# A nanobody against the Arabidopsis BTB/POZ protein At4g08455

The target was the BTB/POZ domain-containing protein At4g08455 from Arabidopsis thaliana.

Target sequence: MRCISCREEYLPRNAGTCKECYVEAGETEEELKREIDDLKAKVAFLRLSSSLDHGTSSTSRSFTDVVLIASEDNAGSPPIPAHKSVLVSRSPVFKAMLENEMEESLSGTIKISDVSYDALRTFVYYLYTAEACLDEQMACDLLVMSEKYQVKHLKSYCERFLVTKLSPDNSLMTYAFAHQHNAKHVLDAALSQIVENMDKLTKREEYMELVEKDPRLIVEIYEAYLSKQVNTAAGGTSTSKTS

Starting nanobody, numbered sequentially like the target: EVQLVESGGGLVQPGGSLRLSCAASGFTFSKYAMYWVRQAPGKGLEWVSEISSSGSYTKYPDSVKGRFTISRDNAKNTLYLQMNSLRPEDTAVYYCARGSYRPFAPTKEYFDYRGQGTLVTVSS

Folding the sequences together gives this model.
């Protein structure tokens, strides 16, 4: 009888798994559980320190030394108080801006014109906590901000969220969005959805608009489709069902 | 920072012409389709013109077709709108807008940023 894990022959005590692999899996599981508990304790420690000065109106006013302002809507959104040390530690862009005696460093004000107040607030909260409450629109907003400010951890988080929301119906626009903002994981996932549903998607209004607005994207889609078409023809497996 | 700065608005008599300009900065202008939109007093935003990222494709609603011409100069990061045969109903604040692909939106969104606008008044 062969172990399904290591493929070594063994006497059947545990169906499909030899004793040594079974014990090793149990030891690995316990080791990972201990690591998870240790990491949870470290996170709990770090969050207590960082949440104290998040910029809430009651006790968090102490020691903030910069404000961020979202000016997208001209509505006079509230300034968001923050700590330069947090911004610098999380973003190479804020590090360059704030350490090199630029206007923002001297004035203590960072104006961001291409973002809503809610997106900016959520972005700043993420820099402090590594948490964000995402929906599809917030994930798009934060992905754009994370690319602009080079916050790789947030970019990865937003990309993973958006991949879980992919469907054939949204794949064309998601592909174009990901291409525009250099979101490679989302791009590759969306491209796969497009190629698998090509015959249906080429009839959609969004496709025709893309042909006119950005034909380079269409060329890339067709190149990926042709590559799959060659592999499918070599495999000889085809269904005649159309959507 | 993304900036779109419109200019060239003003007062003009019916039948006159104006040329609007939009200076773009803070992004790779040549990668984006661009729009002109307008807002008449007490009205919502109305699409006026569209141009593809390369400038090879343009589109207009029937209300301005034949009178307005959109163009761009990607070397100068500048968008233009030539408005001829102006009418009183063309009176509005005109905005330059950057095209965007926006998935998951409950309504279709064509742009993600617009400038502060330039006022065009057509009055005798």
């Amino acid at each position: 009888m062969r172990c399904i894990s290591c493929r070594e022959e063994y006497l059947p005590r545990n169906a499909g798994t030899c004793k040594e692999c079974y014990v090793e899996a149990g030891e690995t599981e316990e080791e990972l559980k201990r690591e998870i508990d240790d990491l949870k304790a470290k996170v709990a420690f770090l969050r207590l320190s960082s949440s104290l000065d998040h910029g809430t109106s009651s006790t968090s006013r102490s020691f903030t030394d910069v404000v961020l302002i979202a000016s997208e809507d001209n509505a006079g959104s509230p300034p968001i108080p923050a700590h330069k040390s947090v911004l610098v530690s999380r973003s190479p862009v804020f590090k360059a801006m704030l350490e090199n005696e630029m206007e923002e460093s001297l004035s203590g004000t960072i104006k961001i014109s291409d973002v809503s107040y809610d997106a900016l607030r959520t972005f700043v909260y993420y820099l402090y906590t590594a948490e964000a409450c995402l929906d599809e629109q917030m994930a798009c907003d934060l992905l754009v901000m994370s690319e602009k400010y080079q916050v790789k951890h947030l970019k990865s988080y937003c990309e993973r969220f958006l991949v879980t929301k992919l469907s054939p119906d949204n794949s064309l626009m998601t592909y174009a969005f990901a291409h525009q903002h250099n979101a490679k994981h989302v791009l590759d996932a969306a491209l796969s959805q497009i190629v698998e549903n090509m015959d249906k998607l080429t009839k959609r209004e969004e496709y025709m608009e893309l042909v006119e607005k950005d034909p380079r994207l269409i060329v890339e889609i067709y190149e990926a489709y042709l590559s799959k078409q060659v592999n499918t023809a070599a495999g000889g497996t085809s269904t005649s069902k159309t959507s | 920072e993304v900036q779109l700065v419109e200019s060239g608005g003003g007062l003009v008599q019916p039948g006159g012409s104006l040329r609007l300009s939009c200076a773009a900065s803070g992004f790779t202008f040549s990668k984006y389709a661009m729009y002109w939109v307008r807002q008449a007093p007490g009205k919502g935003l109305e699409w006026v013109s569209e141009i593809s990222s390369s400038g090879s494709y343009t589109k207009y609603p029937d209300s301005v077709k034949g009178r307005f011409t959109i163009s761009r100069d990607n070397a100068k990061n500048t968008l233009y709108l030539q408005m001829n045969s102006l009418r009183p109903e063309d009176t509005a604040v005109y905005y330059c807008a950057r095209g965007s692909y926006r998935p998951f939106a409950p309504t279709k969104e064509y742009f993600d940023y617009r400038g502060q606008g330039t006022l065009v008044t057509v009055s005798s």

All structures and outcomes described here were predicted by computation, and none was measured.

## CDR2 and CDR3 beside target Glu209 and Glu212

The first variant combined Y57K, A105H and K108Y, and its predicted binding strength was lower than that of the starting design. Binder Lys108 had formed a salt bridge with target Glu209, whereas tyrosine lay against Glu205 and Glu209 without complementing their charge. Binder Tyr57 had rested on target Glu212, which the new lysine only grazed, and His105 found no lasting partner.

Elsewhere, binder Lys59 gained a salt bridge to target Glu212, but binder Glu50 lost its bridge to target Lys213 and sat near the like-charged Glu209. Binder Arg102 also lost its hydrogen bonds to target Gln137. Poorer polar pairing may explain the result, though no single change could be blamed. The starting sequence remained the working design.

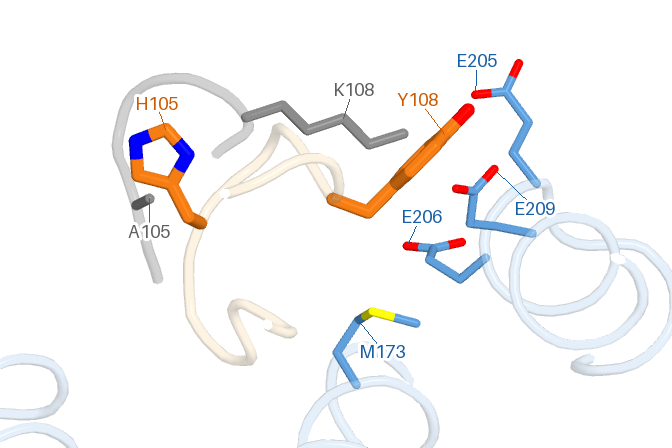
K108Y and A105H with target Met173, Glu205, Glu206 and Glu209, the old binder overlaid on the new pose, with old side chains gray, new ones orange and target residues blue. The close-ups each come from a single predicted structure, whose polar contacts are dashed; the text follows the consensus of the predictions, so the two can differ.

## CDR3 and its neighbors against the target helices

The variant with Y35D, R102T, F104E and Y110K, set against the working design, was modelled as a far weaker binder. Binder Phe104 had nestled among target Glu136, Leu162, Lys165 and Asn170, while binder Arg102 had paired with target Asp141 and hydrogen-bonded to Gln137. Binder Tyr35 had hydrogen-bonded to target Lys213, which binder Tyr110 only brushed.

The variant could not be placed reliably, so its new contacts were unknown. Removing a positive charge and replacing an aromatic ring with a carboxylate plausibly suited this partly acidic surface badly. The changes were discarded.

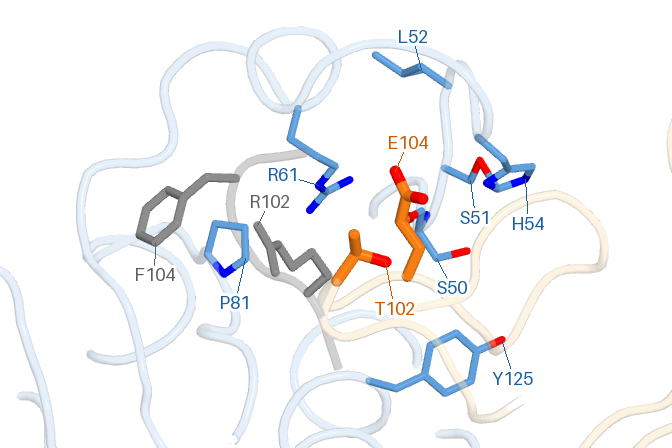
F104E and R102T, the old binder overlaid on the new pose, with target residues including Leu52, His54, Arg61 and Tyr125.

With G99D alone, the binder was expected to bind the target less avidly. Binder Gly99 had lain at the edge of contact with target Gln180. Aspartate gained a salt bridge to target Lys213, but the backbone of binder Phe104 lost its hydrogen bond to target Gln137. Glycine takes little room and permits unusual backbone angles, so adding a side chain may have disturbed CDR3 by more than the new bridge repaid. Gly99 stayed.

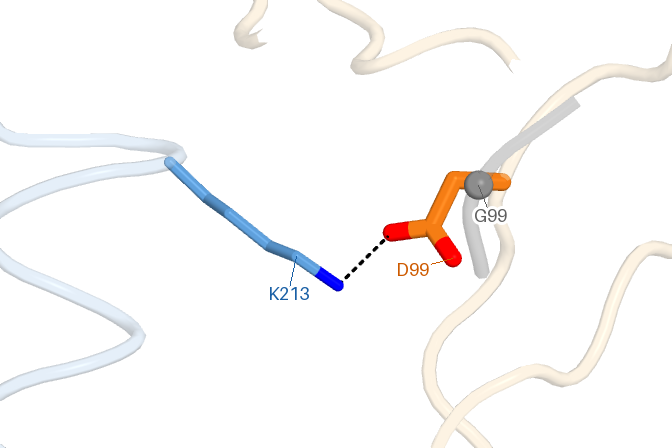
G99D with target Lys213.

## CDR1 and CDR2 near target Asp214

Together, A33N, S53Q, R98A and E109Q likely favored complex formation, according to the prediction. Binder Ser53 had scarcely reached target Lys213, whereas the longer glutamine lay against target Asp214 and hydrogen-bonded to it. Binder Asn33 made only glancing contact with those two residues, and positions 98 and 109 had no steady partner before or after.

Binder Lys31 also gained hydrogen bonds to target His179 and Gln180, and binder Val2 met target Lys148. Some contacts disappeared, including that of binder Tyr101 with target Phe177. Gln53 offered the most direct explanation, but indirect effects of the other changes were also possible. All four entered the working design.

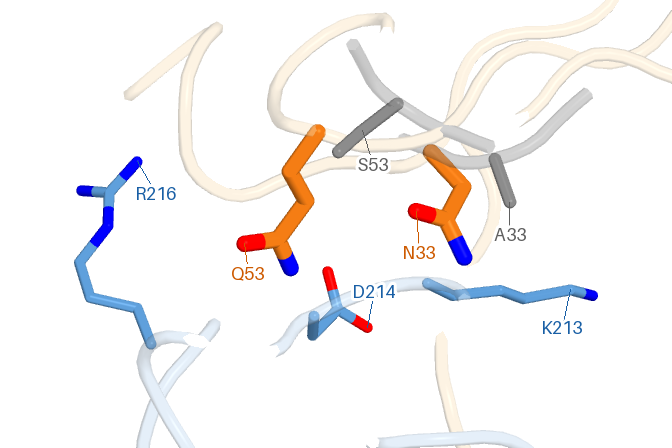
S53Q and A33N with target Lys213, Asp214 and Arg216.

## CDR3 around Gly99 and Pro103

The combination of G99H, P103N and D112R was predicted to reduce affinity greatly. In the working design, the backbone of binder Gly99 hydrogen-bonded to target Gln180, and binder Pro103 sat on a largely nonpolar patch of target Cys140, Met173, Thr174 and Phe177. Binder Asp112 touched target Val144 and hydrogen-bonded to His181.

No trustworthy binding arrangement emerged. Added bulk at 99, a flexible polar residue at 103 and a reversed charge at 112 could each have contributed, and none was kept.

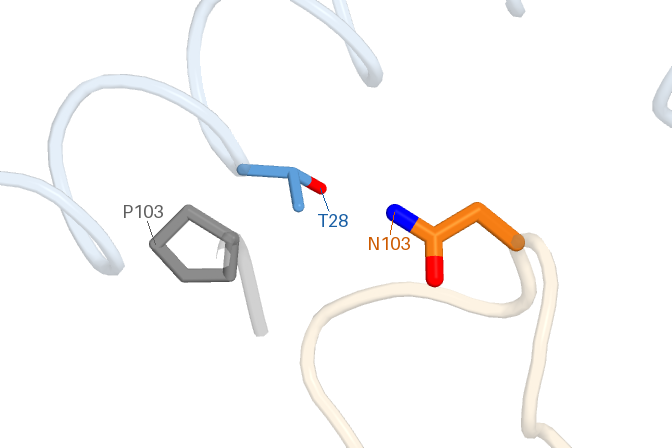
P103N with target Thr28, the old binder overlaid on the new pose.

Computed binding strength for the Q53W, G99N, P103I and F104Y variant was far lower than for the working design. Every replaced residue had been in contact: binder Gln53 with target Asp214, Gly99 with target Gln180, Pro103 with the nonpolar patch, and Phe104 with the surface around target Leu162.

The variant's position on the target was too uncertain to interpret. Isoleucine preserves hydrophobicity but lacks proline's backbone constraint, and tyrosine adds a hydroxyl that needs room, so even these modest substitutions may have mattered. The working design was unchanged.

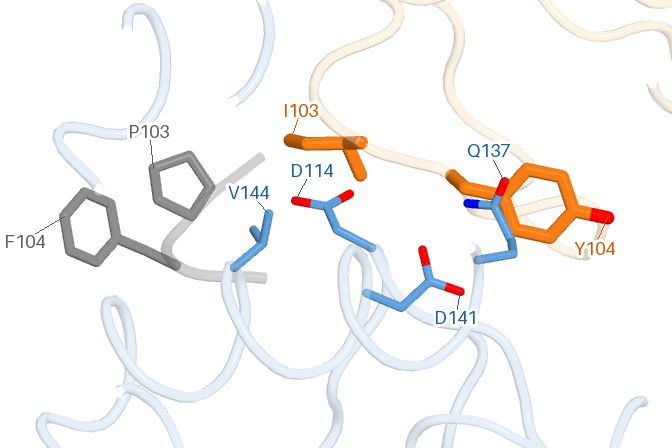
F104Y and P103I with target Asp114, Gln137, Asp141 and Val144, the old binder overlaid on the new pose.

## The rim of the interface

The variant carrying T28H, N33A, S54D, A105S and Y113W was a stronger predicted binder than the working design. Binder His28, Ala33 and Asp54 held no steady contact, and Ser105 skimmed target Gln137 as alanine had. Binder Trp113 lightly touched target Asp114 and Lys148, much like the tyrosine before it.

These local contacts did not explain the gain. Farther away, binder Tyr101 regained target Phe177 and reached Leu217, while some contacts with target Gln180 and His181 were lost. Better seating of Tyr101 was one possible cause. All five changes were carried forward, returning position 33 to alanine.

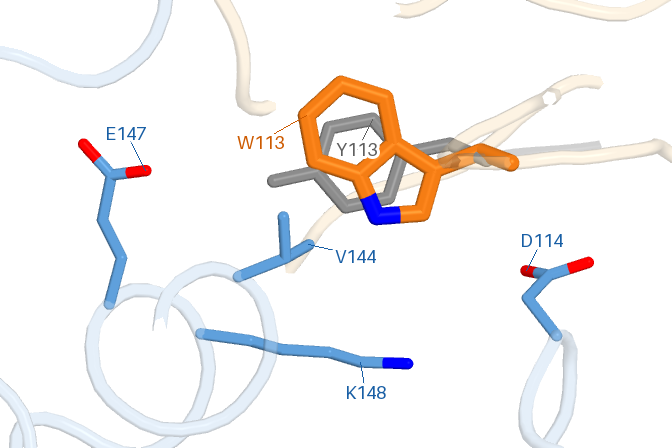
Y113W with target Asp114, Val144, Glu147 and Lys148.

## Binder positions 53 and 100

With Q53I and S100A, the binder was predicted to bind far less avidly. Binder Ile53 still lay on target Asp214 and gained a backbone hydrogen bond with Lys213, but the hydrogen bond to Asp214 was gone. Binder Ser100 had lightly contacted target Phe177, Gln180 and His181, while alanine brushed only Gln180.

Binder Tyr101 also lost target Met173, and new hydrogen bonds from binder Tyr35 and Tyr57 did not compensate. A nonpolar group beside a carboxylate may have been costly, or the serine hydroxyl may have supported CDR3. Both changes were dropped.

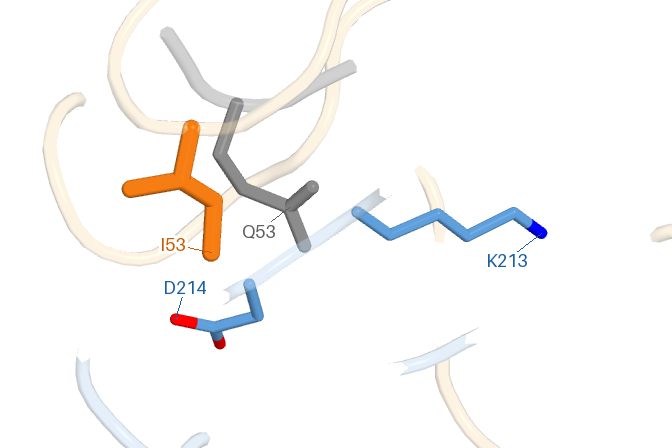
Q53I with target Lys213 and Asp214.

## Around the edges of the CDRs

F27Y likely left predicted complex formation unaffected. Neither ring at binder position 27 engaged the target steadily, so the added hydroxyl apparently had little to do. Binder Glu1 gained a hydrogen bond to target Gln150, while binder Tyr101 lost target Met173 and binder Tyr110 lost target Gln137. Phe27 was retained.

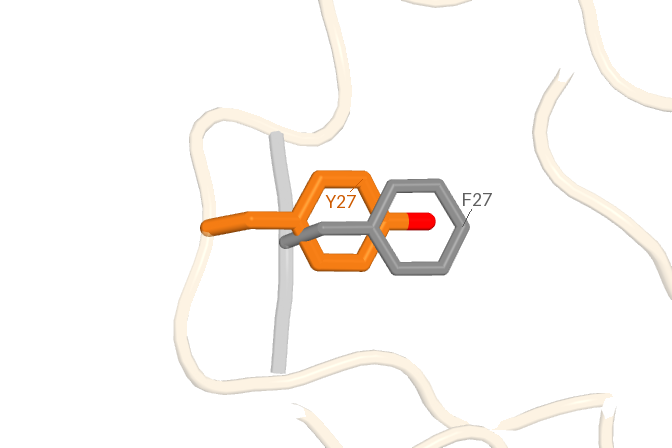
F27Y, with no target residue near enough to draw.

K59R was predicted to preserve affinity. Binder Lys59 had no stable target partner, and arginine brought its positive charge near target Lys213. Neither this proximity nor the loss of a backbone hydrogen bond from binder Lys31 to target Gln180 carried an evident cost. Lys59 stayed.

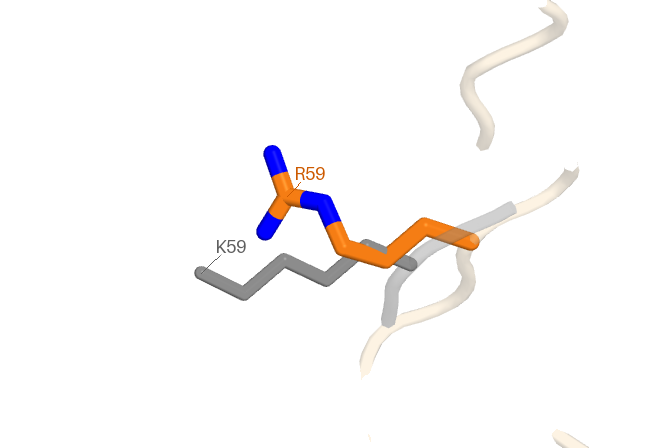
K59R, with no target residue within drawing range.

Modelled binding strength for the F27Y and Q109L variant seemed level with the working design. Neither position held the target before or after, which probably explained the tolerance. Binder Lys31 gained contact with target Gln180, while CDR3 lost some contact with that residue and with target Cys140. The pair was not adopted.

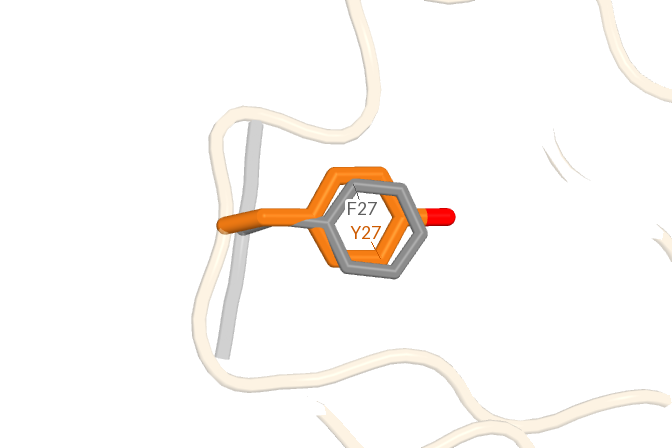
F27Y in the variant that also carried Q109L, with no target residue near enough to draw.

The S105N variant, set against the working design, was computed to be a slightly stronger binder. Binder Ser105 had grazed target Gln137, asparagine had no consistent partner, and binder Phe104 lost contact with target Asn170. The contacts did not account for this small gain, but Asn105 joined the working design.

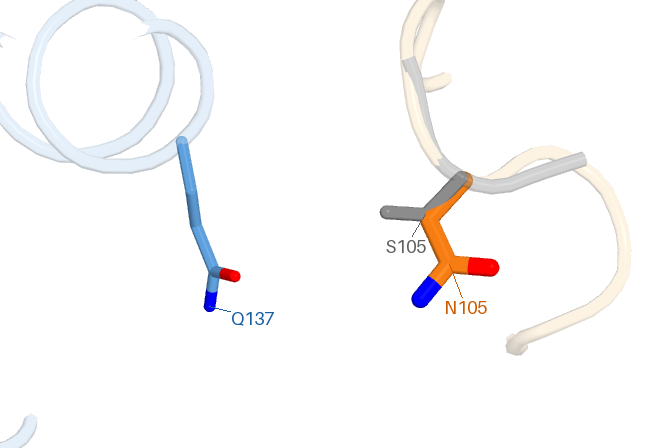
S105N with target Gln137.

With K59R, N105S and W113Y, the binder was expected to bind about as before. Binder Arg59 again approached target Lys213, and the restored Ser105 hydrogen-bonded to target Gln137. Binder Tyr113 leaned on target Lys148 just as tryptophan had, suggesting that either ring could serve there. The extra hydrogen bond came with no net advantage, and the working design stood.

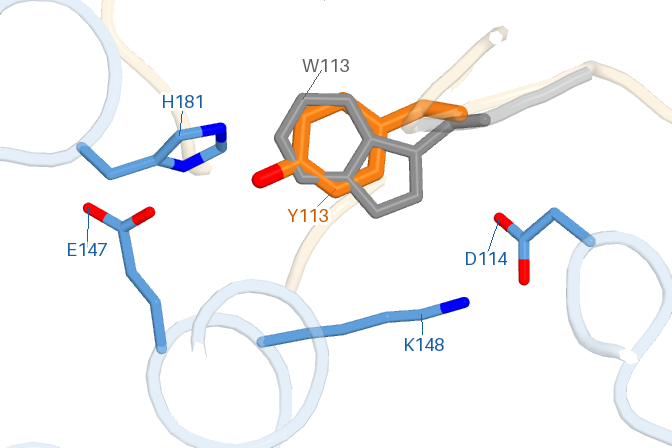
W113Y with target Asp114, Glu147, Lys148 and His181.

## Binder Tyr101 and the nearby polar contacts

K31N, Q53V and Y101I together strongly disfavored predicted complex formation. Binder Tyr101 had contacted target Met173, Ala176, Phe177, Gln180 and Leu210 while hydrogen-bonding to Asp214. Isoleucine, shorter and without a hydroxyl, lost Met173, Leu210 and that bond. Binder Val53 also gave up the hydrogen bond to target Asp214, although it gained a backbone bond with Lys213.

Binder Asn31 kept hydrogen bonds to target His179 and Gln180 and exchanged Asn182 for Arg216. Reduced nonpolar contact and an unsatisfied target Asp214 were plausible causes, though the changes were not tested separately. None was kept.

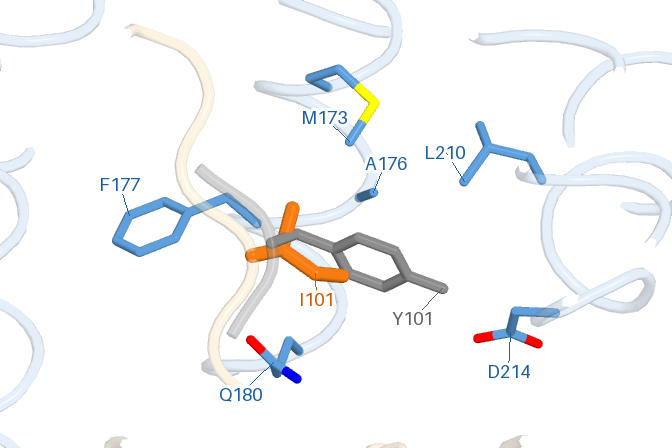
Y101I with target Met173, Ala176, Phe177, Gln180, Leu210 and Asp214.

## The whole interface

The best design was the working design established by S105N. It differed from the start by T28H, S53Q, S54D, R98A, A105N, E109Q and Y113W. Its predicted binding was far better than the start's, with moderate confidence in the modelled interface.

Final sequence: EVQLVESGGGLVQPGGSLRLSCAASGFHFSKYAMYWVRQAPGKGLEWVSEISQDGSYTKYPDSVKGRFTISRDNAKNTLYLQMNSLRPEDTAVYYCAAGSYRPFNPTKQYFDWRGQGTLVTVSS

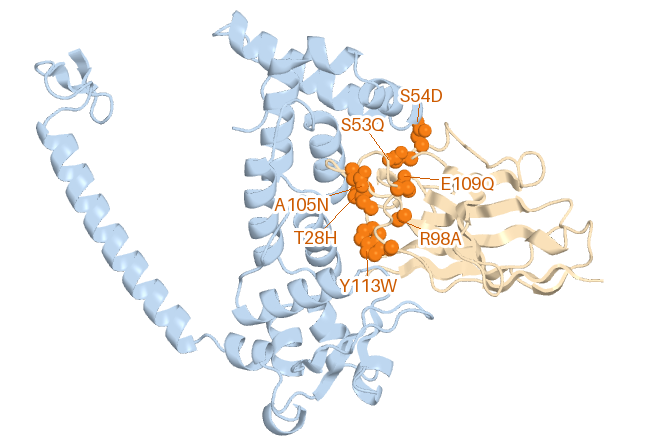
The final complex, with the target pale blue, the binder pale orange and side chains that differ from the start as orange spheres.

The predictions favored a binder centered on CDR3. Tyr101 supplied a ring for the surface around target Met173 and Phe177, plus a hydrogen bond to Asp214. Binder Pro103 and Phe104 provided further nonpolar contact, Arg102 a positive charge for target Asp141, and Asp112 a hydrogen bond to target His181. Glycine was preferred at binder position 99, the only one of these central preferences tested by a lone change.

Around this center, the favored design had polar partners: binder Gln53 for target Asp214, Glu50 for target Lys213, and Lys31 for target His179, Gln180 and Asn182. An aromatic residue at binder position 113 covered target Lys148, while binder positions 27, 59 and 109 tolerated the substitutions tried. The predictions argued against variants that added a side chain at 99, made 53 hydrophobic or replaced residues 101 to 104, even when new contacts appeared in exchange.